# Reshaping a three-helix binder against a ParB/Sulfiredoxin domain

## Which surface of the target does the binder cover?

The binder covers a largely greasy surface, rich in tryptophan, phenylalanine and proline, with a few acidic residues along its edges. It belongs to the ParB/Sulfiredoxin domain-containing protein from Actinomycetes, and the binder is a minibinder of 88 residues.

Target sequence: MKRQPFPLADQVPDQLRGVLLDFWWDAERPWQLDLPVTRFPVERLCWQLDLPMWAVHGVPFQVSPAQVAAAPDRYPVQHARTMAADLRYPLHIAWLTGRPTVLDGVHRLLGAQLAGHPTVLVKVVPDDRFDDFAVPAP

Starting design: GLVKVSKKEAKKLIKKLKKMKKEIEEVLKESAGAKSKVAKKLRKALRKLKKEIEKAIKKLEKGEKVSIKFIKYLIAAHRFLMYLAYAQ

Here is the predicted structure of the unmutated complex.
């Protein structure tokens, strides 16, 4: 499977290296995998909440989930997404650079932390399945 | 594979592609004042994708043969760029 770098790959802040998948992928495809759902400790994922992962005014990599939680009036779009997050749906995580990393579901992670939940539902994506997500070359 | 899709399927694809184009235009407008390299590169990628979406719409409206694989690529690429523009 040929993986392609996404158009902004050279603009990813150094803090996000090894946190984001470095190839162009389709966020709908992980849901098609029949992966087991398990509980996973929120505290092992919370390191991501301090990283500037979220967009502001359509510009990527501007604000961390923790900053959004601390100033909801400044970041109403990201805050509203967090408040609307449905924790019945598992996060997708993977082991990247030796640590558990949320690939999709950071709004649900923040929502779980704010609600004081000790665990969240997750699906662990094996690294040999990442080609299933890739957007192929045209 | 280039194929000629039915009129019913073409109408569905055109509606979806037009919605995608509108969403791209909204991000281009929302980010227009941002001068960072990140913002400029996102807008460049969005403009390129919008152009390909417009070409696909025109082919479908004219009943011309299209690549379903390429339309699926446009849909996935749009979903990824919207994911970057709104949240990860």
């Amino acid at each position: 499977m040929k993986r392609q770098p996404f158009p902004l790959a050279d603009q990813v802040p150094d803090q996000l290296r090894g946190v984001l998948l470095d190839f162009w992928w389709d966020a709908e495809r992980p849901w098609q995998l029949d992966l087991p759902v398990t509980r996973f400790p929120v505290e092992r994922l919370c390191w991501q909440l301090d990283l500037p992962m979220w967009a502001v005014h359509g510009v990527p990599f501007q604000v961390s989930p923790a900053q959004v939680a601390a100033a909801p009036d400044r970041y109403p779009v990201q805050h509203a997404r967090t408040m609307a997050a449905d924790l019945r749906y598992p996060l997708h995580i993977a082991w990247l650079t030796g640590r558990p990393t949320v690939l999709d579901g950071v709004h649900r992670l923040l929502g779980a932390q704010l609600a004081g939940h000790p665990t969240v539902l997750v699906k662990v994506v094996p690294d040999d399945r990442f080609d299933d997500f890739a957007v192929p070359a045209p | 594979g280039l194929v000629k899709v039915s009129k019913k399927e073409a109408k569905k694809l055109i509606k979806k592609l037009k919605k995608m184009k509108k969403e791209i235009e909204e991000v281009l407008k929302e980010s227009a004042g941002a001068k960072s390299k990140v913002a400029k590169k996102l807008r460049k990628a969005l403009r390129k994708l919008k152009k390909e979406i417009e070409k696909a719409i025109k082919k479908l409206e004219k009943g011309e043969k299209v690549s379903i694989k390429f339309i699926k690529y446009l849909i996935a690429a749009h979903r990824f760029l919207m994911y970057l523009a709104y949240a990860q």

On the target, F6, P7 and L8 lie near W24 and W25 in the covered surface, V59, P60 and F61 form another nonpolar stretch, and V135, P136 and P138 belong to the tail. D10, D26, E28 and D104 supply negative charge. In the binder, helix 2 meets the target through residues such as V38, K41 and L42, and helix 3 through F70, Y73, R79, F80 and Y83. K41 forms a salt bridge with target D10, and R79 forms one with target D26.

No laboratory measurement enters this account: the structures and the binding outcomes alike are computed predictions. The working design is the best one so far, and it begins as the starting design. A mutation is carried forward only when its trial improves on the working design.

## Trial 1: L to H at position 42

How is the predicted favourability of binding affected by L to H at position 42, in helix 2 of the binder?

Prediction: It goes up, and H42 is carried forward. L42 lies against target L8 and P60. H42 keeps both neighbours and adds a side-chain hydrogen bond to the backbone of target G58. A likely reason is that histidine can offer this polar contact while still covering nonpolar neighbours.

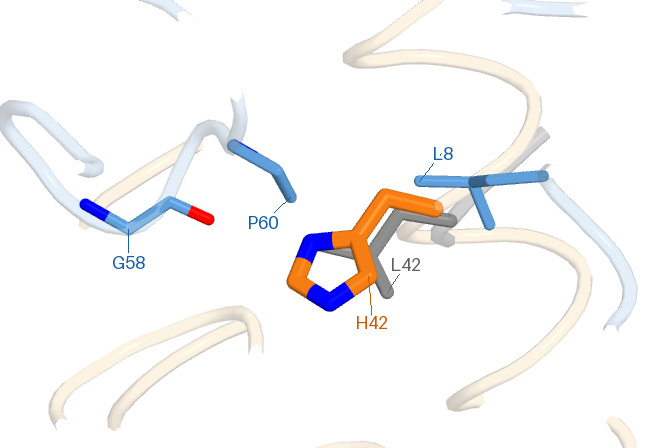
The L to H mutation at position 42, old side chain gray and new one orange, with target residues L8, G58 and P60 in blue. These views use one predicted model apiece and draw its polar contacts as dashes; the description keeps to bonds found in a majority of the models.

## Trial 2: F to Y at position 70 and Y to D at position 86

We are deciding which designs to keep, so should the variant with F to Y at position 70 and Y to D at position 86 bind the target worse than the working design?

Prediction: No, about the same, so neither mutation is kept. Y70 still rests against target P138, as F70 does. At the end of helix 3, D86 gives up the side-chain contact that Y86 makes with target R81, but its backbone hydrogen bond to R81 remains. That surviving bond may be why so little changes.

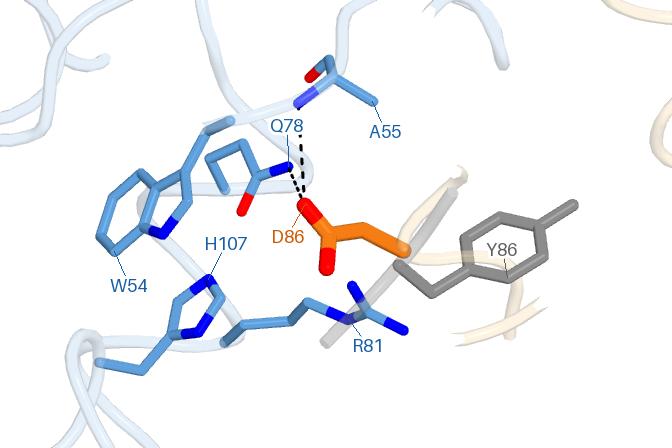
The Y to D mutation at position 86, with target residues W54, A55, Q78, R81 and H107.

## Trial 3: A to S at position 77 and Y to W at position 83

Does the variant with A to S at position 77 and Y to W at position 83 bind the target less well than the working design?

Prediction: No, it binds better, and both mutations are carried forward. S77 touches target W24, just as A77 does. Y83 lies on target W25 and bonds to the backbone of L103. W83 loses that bond but reaches W25, A27 and D104, with a hydrogen bond to D104. The larger aromatic surface may help, though the trial cannot separate the two mutations.

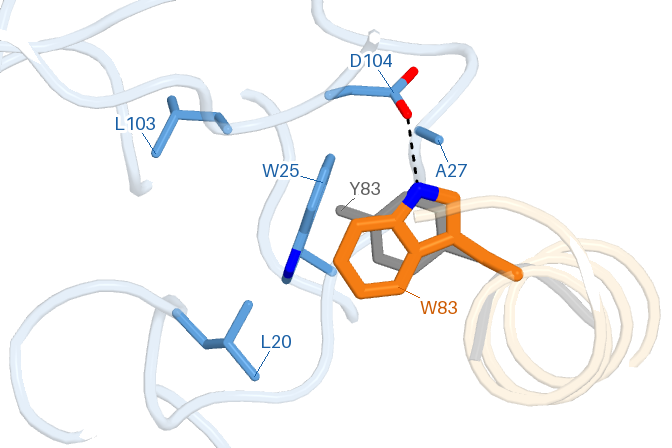
The Y to W mutation at position 83, with target residues L20, W25, A27, L103 and D104.

## Trial 4: F to R at position 80 and A to T at position 85

How is the predicted favourability of binding affected by F to R at position 80 together with A to T at position 85?

Prediction: It is essentially unaffected, and the working design stands. F80 sits among target F6, W24 and W25, and R80 still touches all three. A85 only grazes target A55, while T85 makes equally light contact with A55, G58 and Q78. The long arginine side chain may preserve enough contact to offset the loss of an aromatic ring, but a hidden trade between the two mutations is also possible.

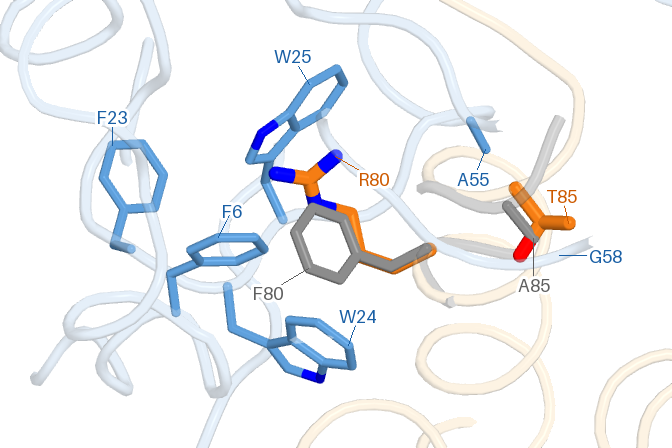
The F to R mutation at position 80 and A to T at position 85, with target residues F6, F23, W24, W25, A55 and G58.

## Trial 5: A to Y at position 76 and R to Y at position 79

We are deciding which designs to keep, so should the variant with A to Y at position 76 and R to Y at position 79 bind worse than the working design?

Prediction: Yes, far worse, and both mutations are dropped. Y76 keeps A76's neighbours, target D26 and V135, and adds contact and a hydrogen bond with R29. Y79, however, loses R79's salt bridge with target D26 and touches A27 and E28 instead. Losing the charge partner of D26 is a plausible cause, but the pair is tested only together.

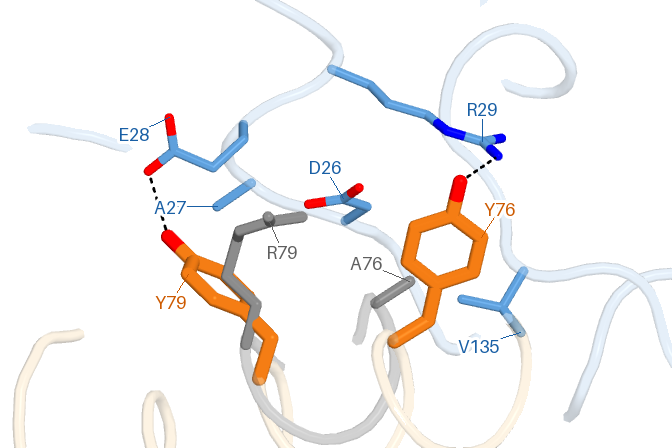
The A to Y mutation at position 76 and R to Y at position 79, with target residues D26, A27, E28, R29 and V135.

## Trial 6: K to T at position 37 and R to N at position 79

Does the variant with K to T at position 37 and R to N at position 79 bind the target less well than the working design?

Prediction: No, about as well, so the working design is unchanged. T37 still touches target Q11, as K37 does. N79 swaps R79's salt bridge with target D26 for a hydrogen bond and stays beside E28. Keeping a polar link to D26 may be what limits the cost.

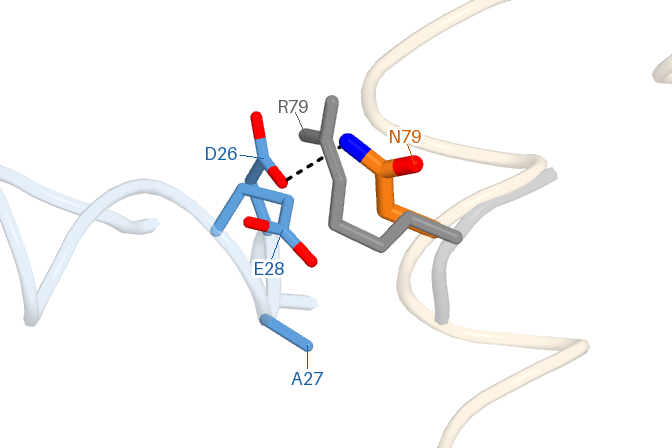
The R to N mutation at position 79, with target residues D26, A27 and E28.

## Trial 7: A to E at position 34

How is the predicted favourability of binding affected by A to E at position 34, in the loop between helices 1 and 2?

Prediction: It is essentially unaffected, and A34 stays. A34 has only a slight contact with target V59. E34 lies against H57 and V59 and forms a hydrogen bond with H57. The added contacts do not show why there is no gain; one possibility is that the charged side chain pays for them by giving up water.

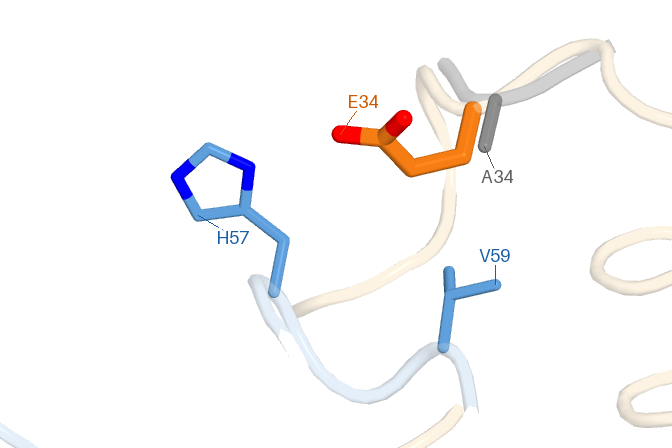
The A to E mutation at position 34, with target residues H57 and V59.

## Trial 8: E to D at position 30 and F to Y at position 80

We are deciding which designs to keep, so should the variant with E to D at position 30 and F to Y at position 80 bind worse than the working design?

Prediction: Yes, worse, and neither mutation is kept. D30, in helix 1, sits against target H57, where E30 makes only light contact with H57 and G58. Y80 keeps the same neighbours as F80: target F6, W24 and W25. The contacts do not explain the loss. Added polarity at position 80 is not a sufficient answer, since R80 is tolerated in trial 4.

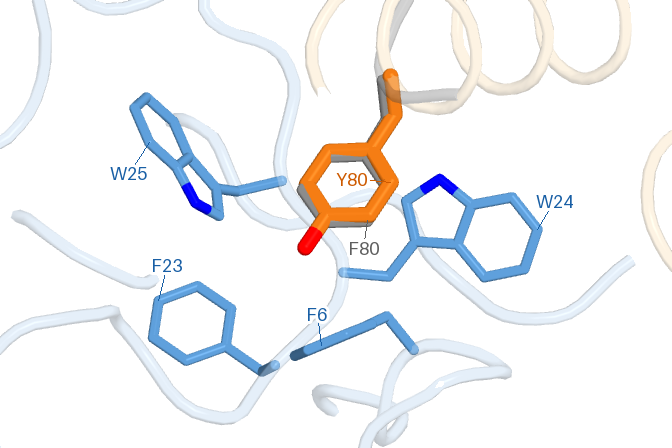
The F to Y mutation at position 80, with target residues F6, F23, W24 and W25.

## Trial 9: A to G at position 76 and A to V at position 85

Does the variant with A to G at position 76 and A to V at position 85 bind the target less well than the working design?

Prediction: No, it binds better, and both mutations are carried forward. G76 has only faint contact with target D26 and V135, which A76 touches more firmly. V85 rests against A55 and G58, where A85 merely grazes A55. The extra nonpolar surface of valine may outweigh what glycine gives up, though the two are not tested apart.

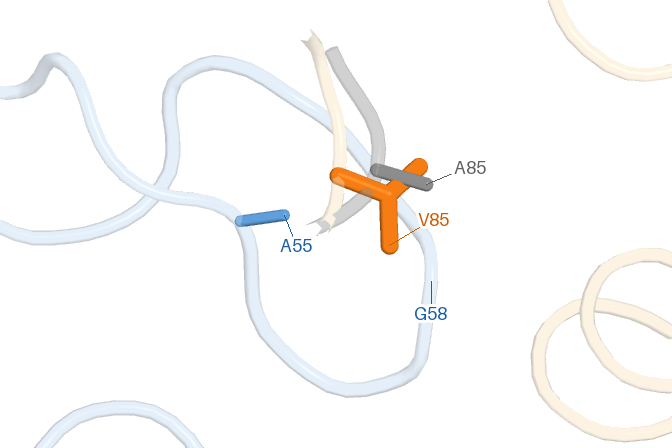
The A to V mutation at position 85, with target residues A55 and G58.

## Trial 10: G to W at position 76 and R to N at position 79

How is the predicted favourability of binding affected by G to W at position 76 together with R to N at position 79?

Prediction: It goes up, and both mutations are carried forward. Where G76 leaves the surface nearly bare, W76 covers target D26, R29, V135 and P136. N79 replaces the salt bridge with D26 by a hydrogen bond and still touches E28. Nearby, the backbone of S77 now bonds to W24, and L81 reaches P7. Tryptophan's broad surface is a reasonable explanation, but the credit belongs to the pair.

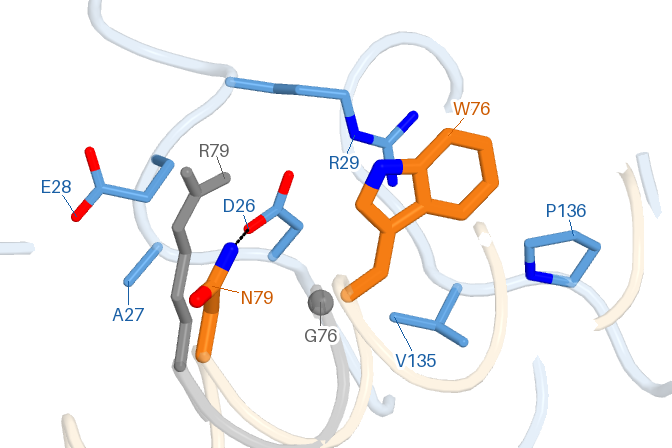
The G to W mutation at position 76 and R to N at position 79, with target residues D26, A27, E28, R29, V135 and P136.

## Trial 11: S to N at position 77 and F to Y at position 80

We are deciding which designs to keep, so should the variant with S to N at position 77 and F to Y at position 80 bind worse than the working design?

Prediction: Yes, worse, and both mutations are dropped. N77 still touches target W24 but lacks the backbone hydrogen bond that S77 makes to it. Y80 again keeps F80's neighbours, F6, W24 and W25. Elsewhere, A45 and L81 lose contact with target P7. These losses may contribute, but they cannot be assigned to one mutation.

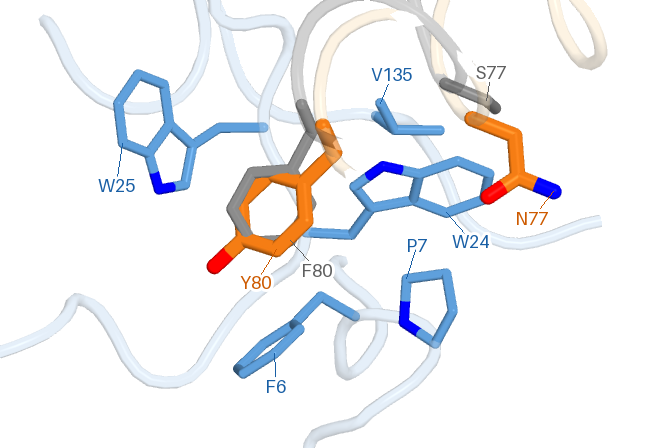
The F to Y mutation at position 80 and S to N at position 77, with target residues F6, P7, W24, W25 and V135.

## Trial 12: W to K at position 83

Does the variant with W to K at position 83 bind the target less well than the working design?

Prediction: Yes, less well, so W83 stays. K83 forms a salt bridge with target D104 and a side-chain hydrogen bond to the backbone of L103, and it still touches W25 and A27. Because this mutation stands alone, the loss belongs to it. The likely reason is that lysine's charge does not make up for tryptophan's large aromatic surface here.

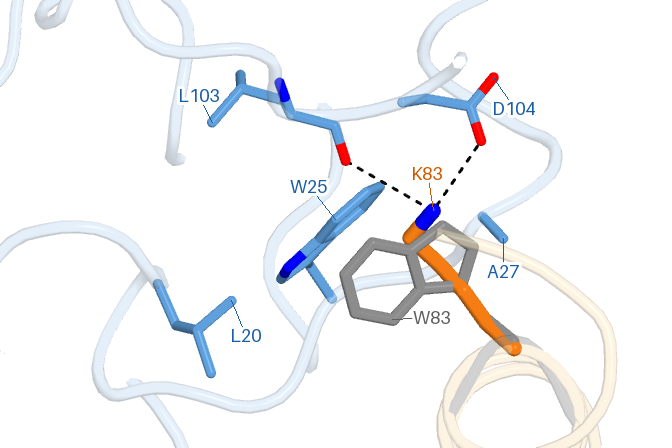
The W to K mutation at position 83, with target residues L20, W25, A27, L103 and D104.

## Trial 13: W to Y at position 76 and F to Q at position 80

How is the predicted favourability of binding affected by W to Y at position 76 together with F to Q at position 80?

Prediction: It goes down, and the working design stands. Y76 keeps target D26, R29 and V135 but loses W76's contact with P136. Q80 gains hydrogen bonds with W25 yet no longer touches F6, which F80 does. Both replacements cover less nonpolar surface, a plausible shared cause, though their separate effects are unknown.

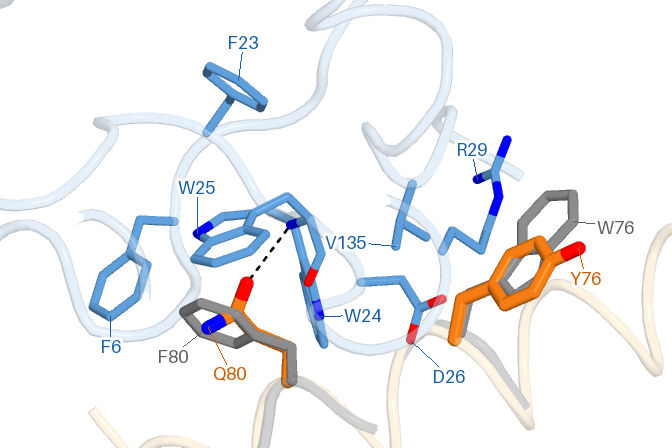
The W to Y mutation at position 76 and F to Q at position 80, with target residues F6, F23, W24, W25, D26, R29 and V135.

## Trial 14: K to R at position 37 and Y to M at position 86

We are deciding which designs to keep, so should the variant with K to R at position 37 and Y to M at position 86 bind worse than the working design?

Prediction: No, about the same, and neither mutation is kept. R37 touches target Q11 as K37 does and has the same charge. M86 loses Y86's side-chain contact with target R81 but makes a backbone hydrogen bond to it. The similar chemistry at position 37 and the exchange at position 86 fit a small net effect.

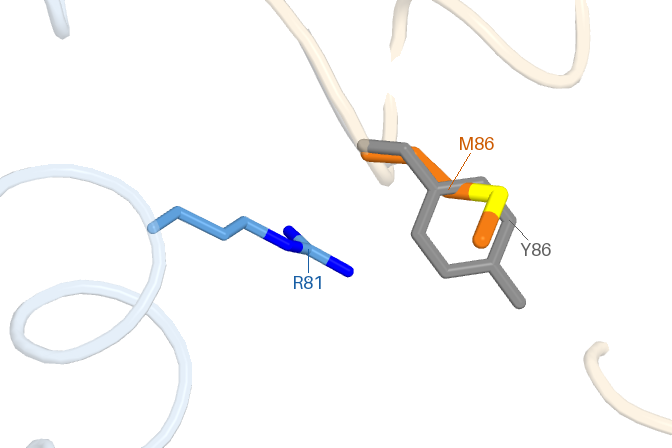
The Y to M mutation at position 86, with target residue R81.

## Trial 15: N to R at position 79 and W to Y at position 83

Does the variant with N to R at position 79 and W to Y at position 83 bind the target less well than the working design?

Prediction: Yes, less well, so N79 and W83 stay. R79 restores the salt bridge with target D26 and still touches E28. Y83 keeps contact with W25, A27 and D104, but its hydrogen bond goes to the backbone of L103 instead of to D104. The smaller aromatic side chain may cost more than the salt bridge returns, although the pair hides the individual effects.

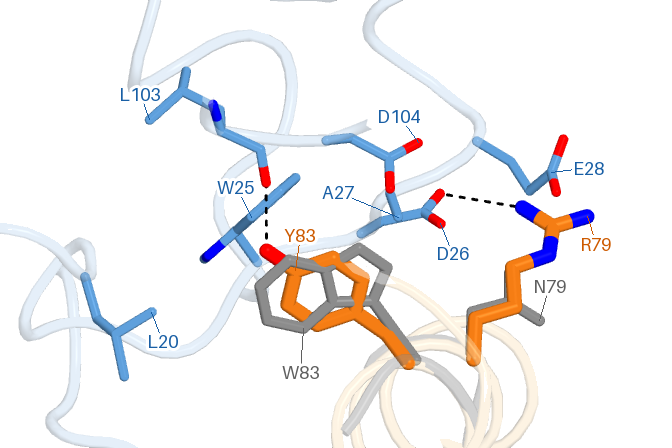
The W to Y mutation at position 83 and N to R at position 79, with target residues L20, W25, D26, A27, E28, L103 and D104.

## Trial 16: Y to Q at position 73

How is the predicted favourability of binding affected by Y to Q at position 73?

Prediction: It is essentially unaffected, and Y73 stays. Y73 rests against target V135 and P138, whereas Q73 touches P136 instead. W76 also loses its contact with V135. The contacts alone suggest a loss, so they do not explain the even result.

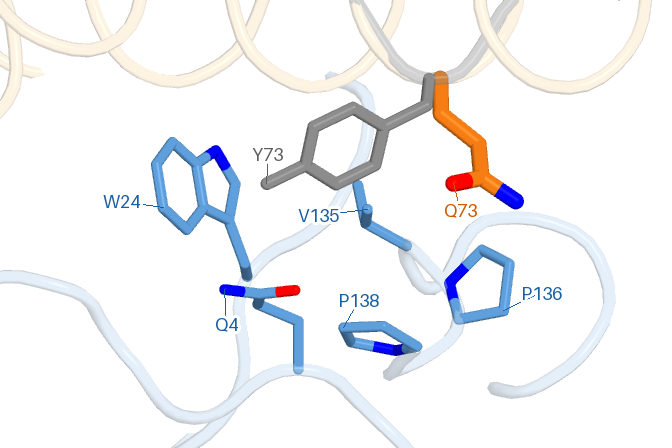
The Y to Q mutation at position 73, with target residues Q4, W24, V135, P136 and P138.

## Trial 17: Y to K at position 73

We are deciding which designs to keep, so should the variant with Y to K at position 73 bind worse than the working design?

Prediction: No, about the same, and Y73 stays again. K73 keeps contact with target V135, loses P138 and gains a side-chain hydrogen bond to the backbone of P136. W76 loses V135 here too. The new polar contact may balance the lost aromatic surface.

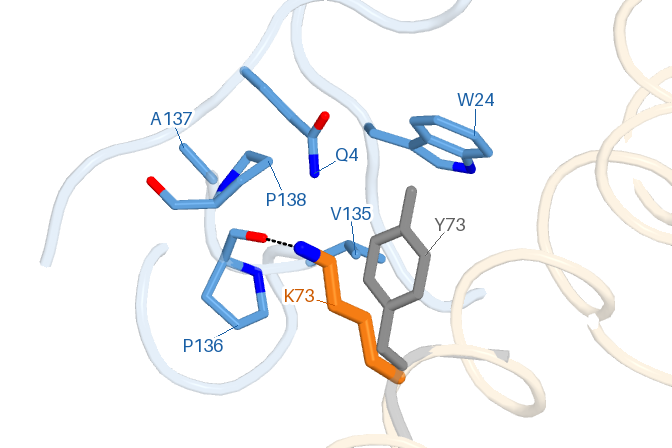
The Y to K mutation at position 73, with target residues Q4, W24, V135, P136, A137 and P138.

## Trial 18: K to Q at position 37

Does the variant with K to Q at position 37 bind the target less well than the working design?

Prediction: No, about as well, so K37 stays. K37 rests against target Q11, while Q37 hardly meets it. The modest contact at this position probably contributes little either way.

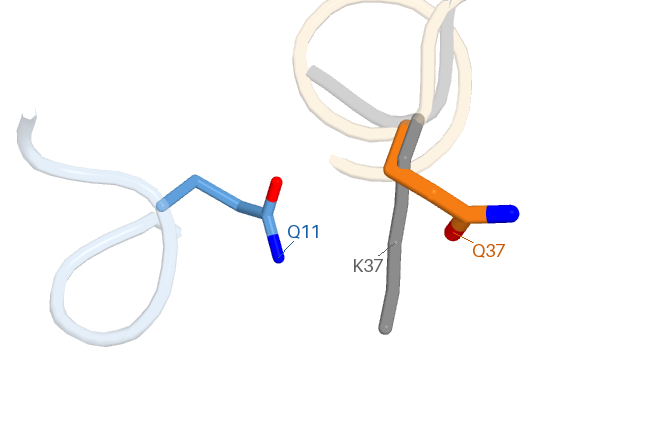
The K to Q mutation at position 37, with target residue Q11.

## Which design is the overall best?

The best is the design reached in trial 10, which no later trial improves on. Relative to the start it carries H42, W76, S77, N79, W83 and V85, and it is predicted to bind far better.

Final design: GLVKVSKKEAKKLIKKLKKMKKEIEEVLKESAGAKSKVAKKHRKALRKLKKEIEKAIKKLEKGEKVSIKFIKYLIWSHNFLMWLVYAQ

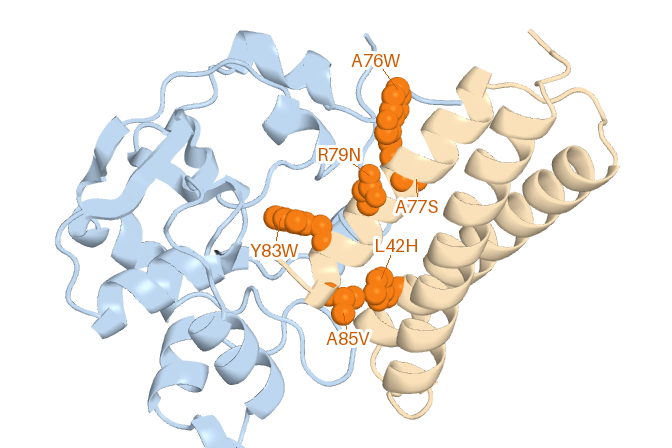
The whole final complex, target pale blue and binder pale orange, with the side chains that differ from the start as orange spheres.

## What does this target want from a binder?

The predictions favor broad aromatic side chains on helix 3, facing the target's tryptophans and its tail. Position 83 is the clearest case: tryptophan beats lysine in a direct test, and tyrosine appears only on the losing side of paired comparisons. At position 76, tryptophan arrives in a winning pair, and tyrosine sits in two losing ones.

Phenylalanine at position 80 is the safer choice beside F6, W24 and W25. Tyrosine and glutamine there occur only in losing pairs, but arginine is tolerated in another pair, so the rule is not firm.

Position 42 favors a side chain that covers L8 and P60 while also bonding to the backbone of G58, and histidine does so in a trial of its own. At position 79, the predictions favor a polar side chain that keeps a link to D26. Asparagine and arginine both provide one, while tyrosine does not and belongs to the worst pair. Position 85 appears to suit a small nonpolar residue such as valine, again judged only in company.

Positions 37 and 73 accept varied side chains with little predicted change, so they offer freedom more than gain. Position 86 looks similarly tolerant, though only in pairs. The main things to avoid are trading aromatic surface for charge at position 83 and leaving D26 without a polar partner. An added hydrogen bond is no guarantee either: E34 gains one with H57 and is predicted to bind no better.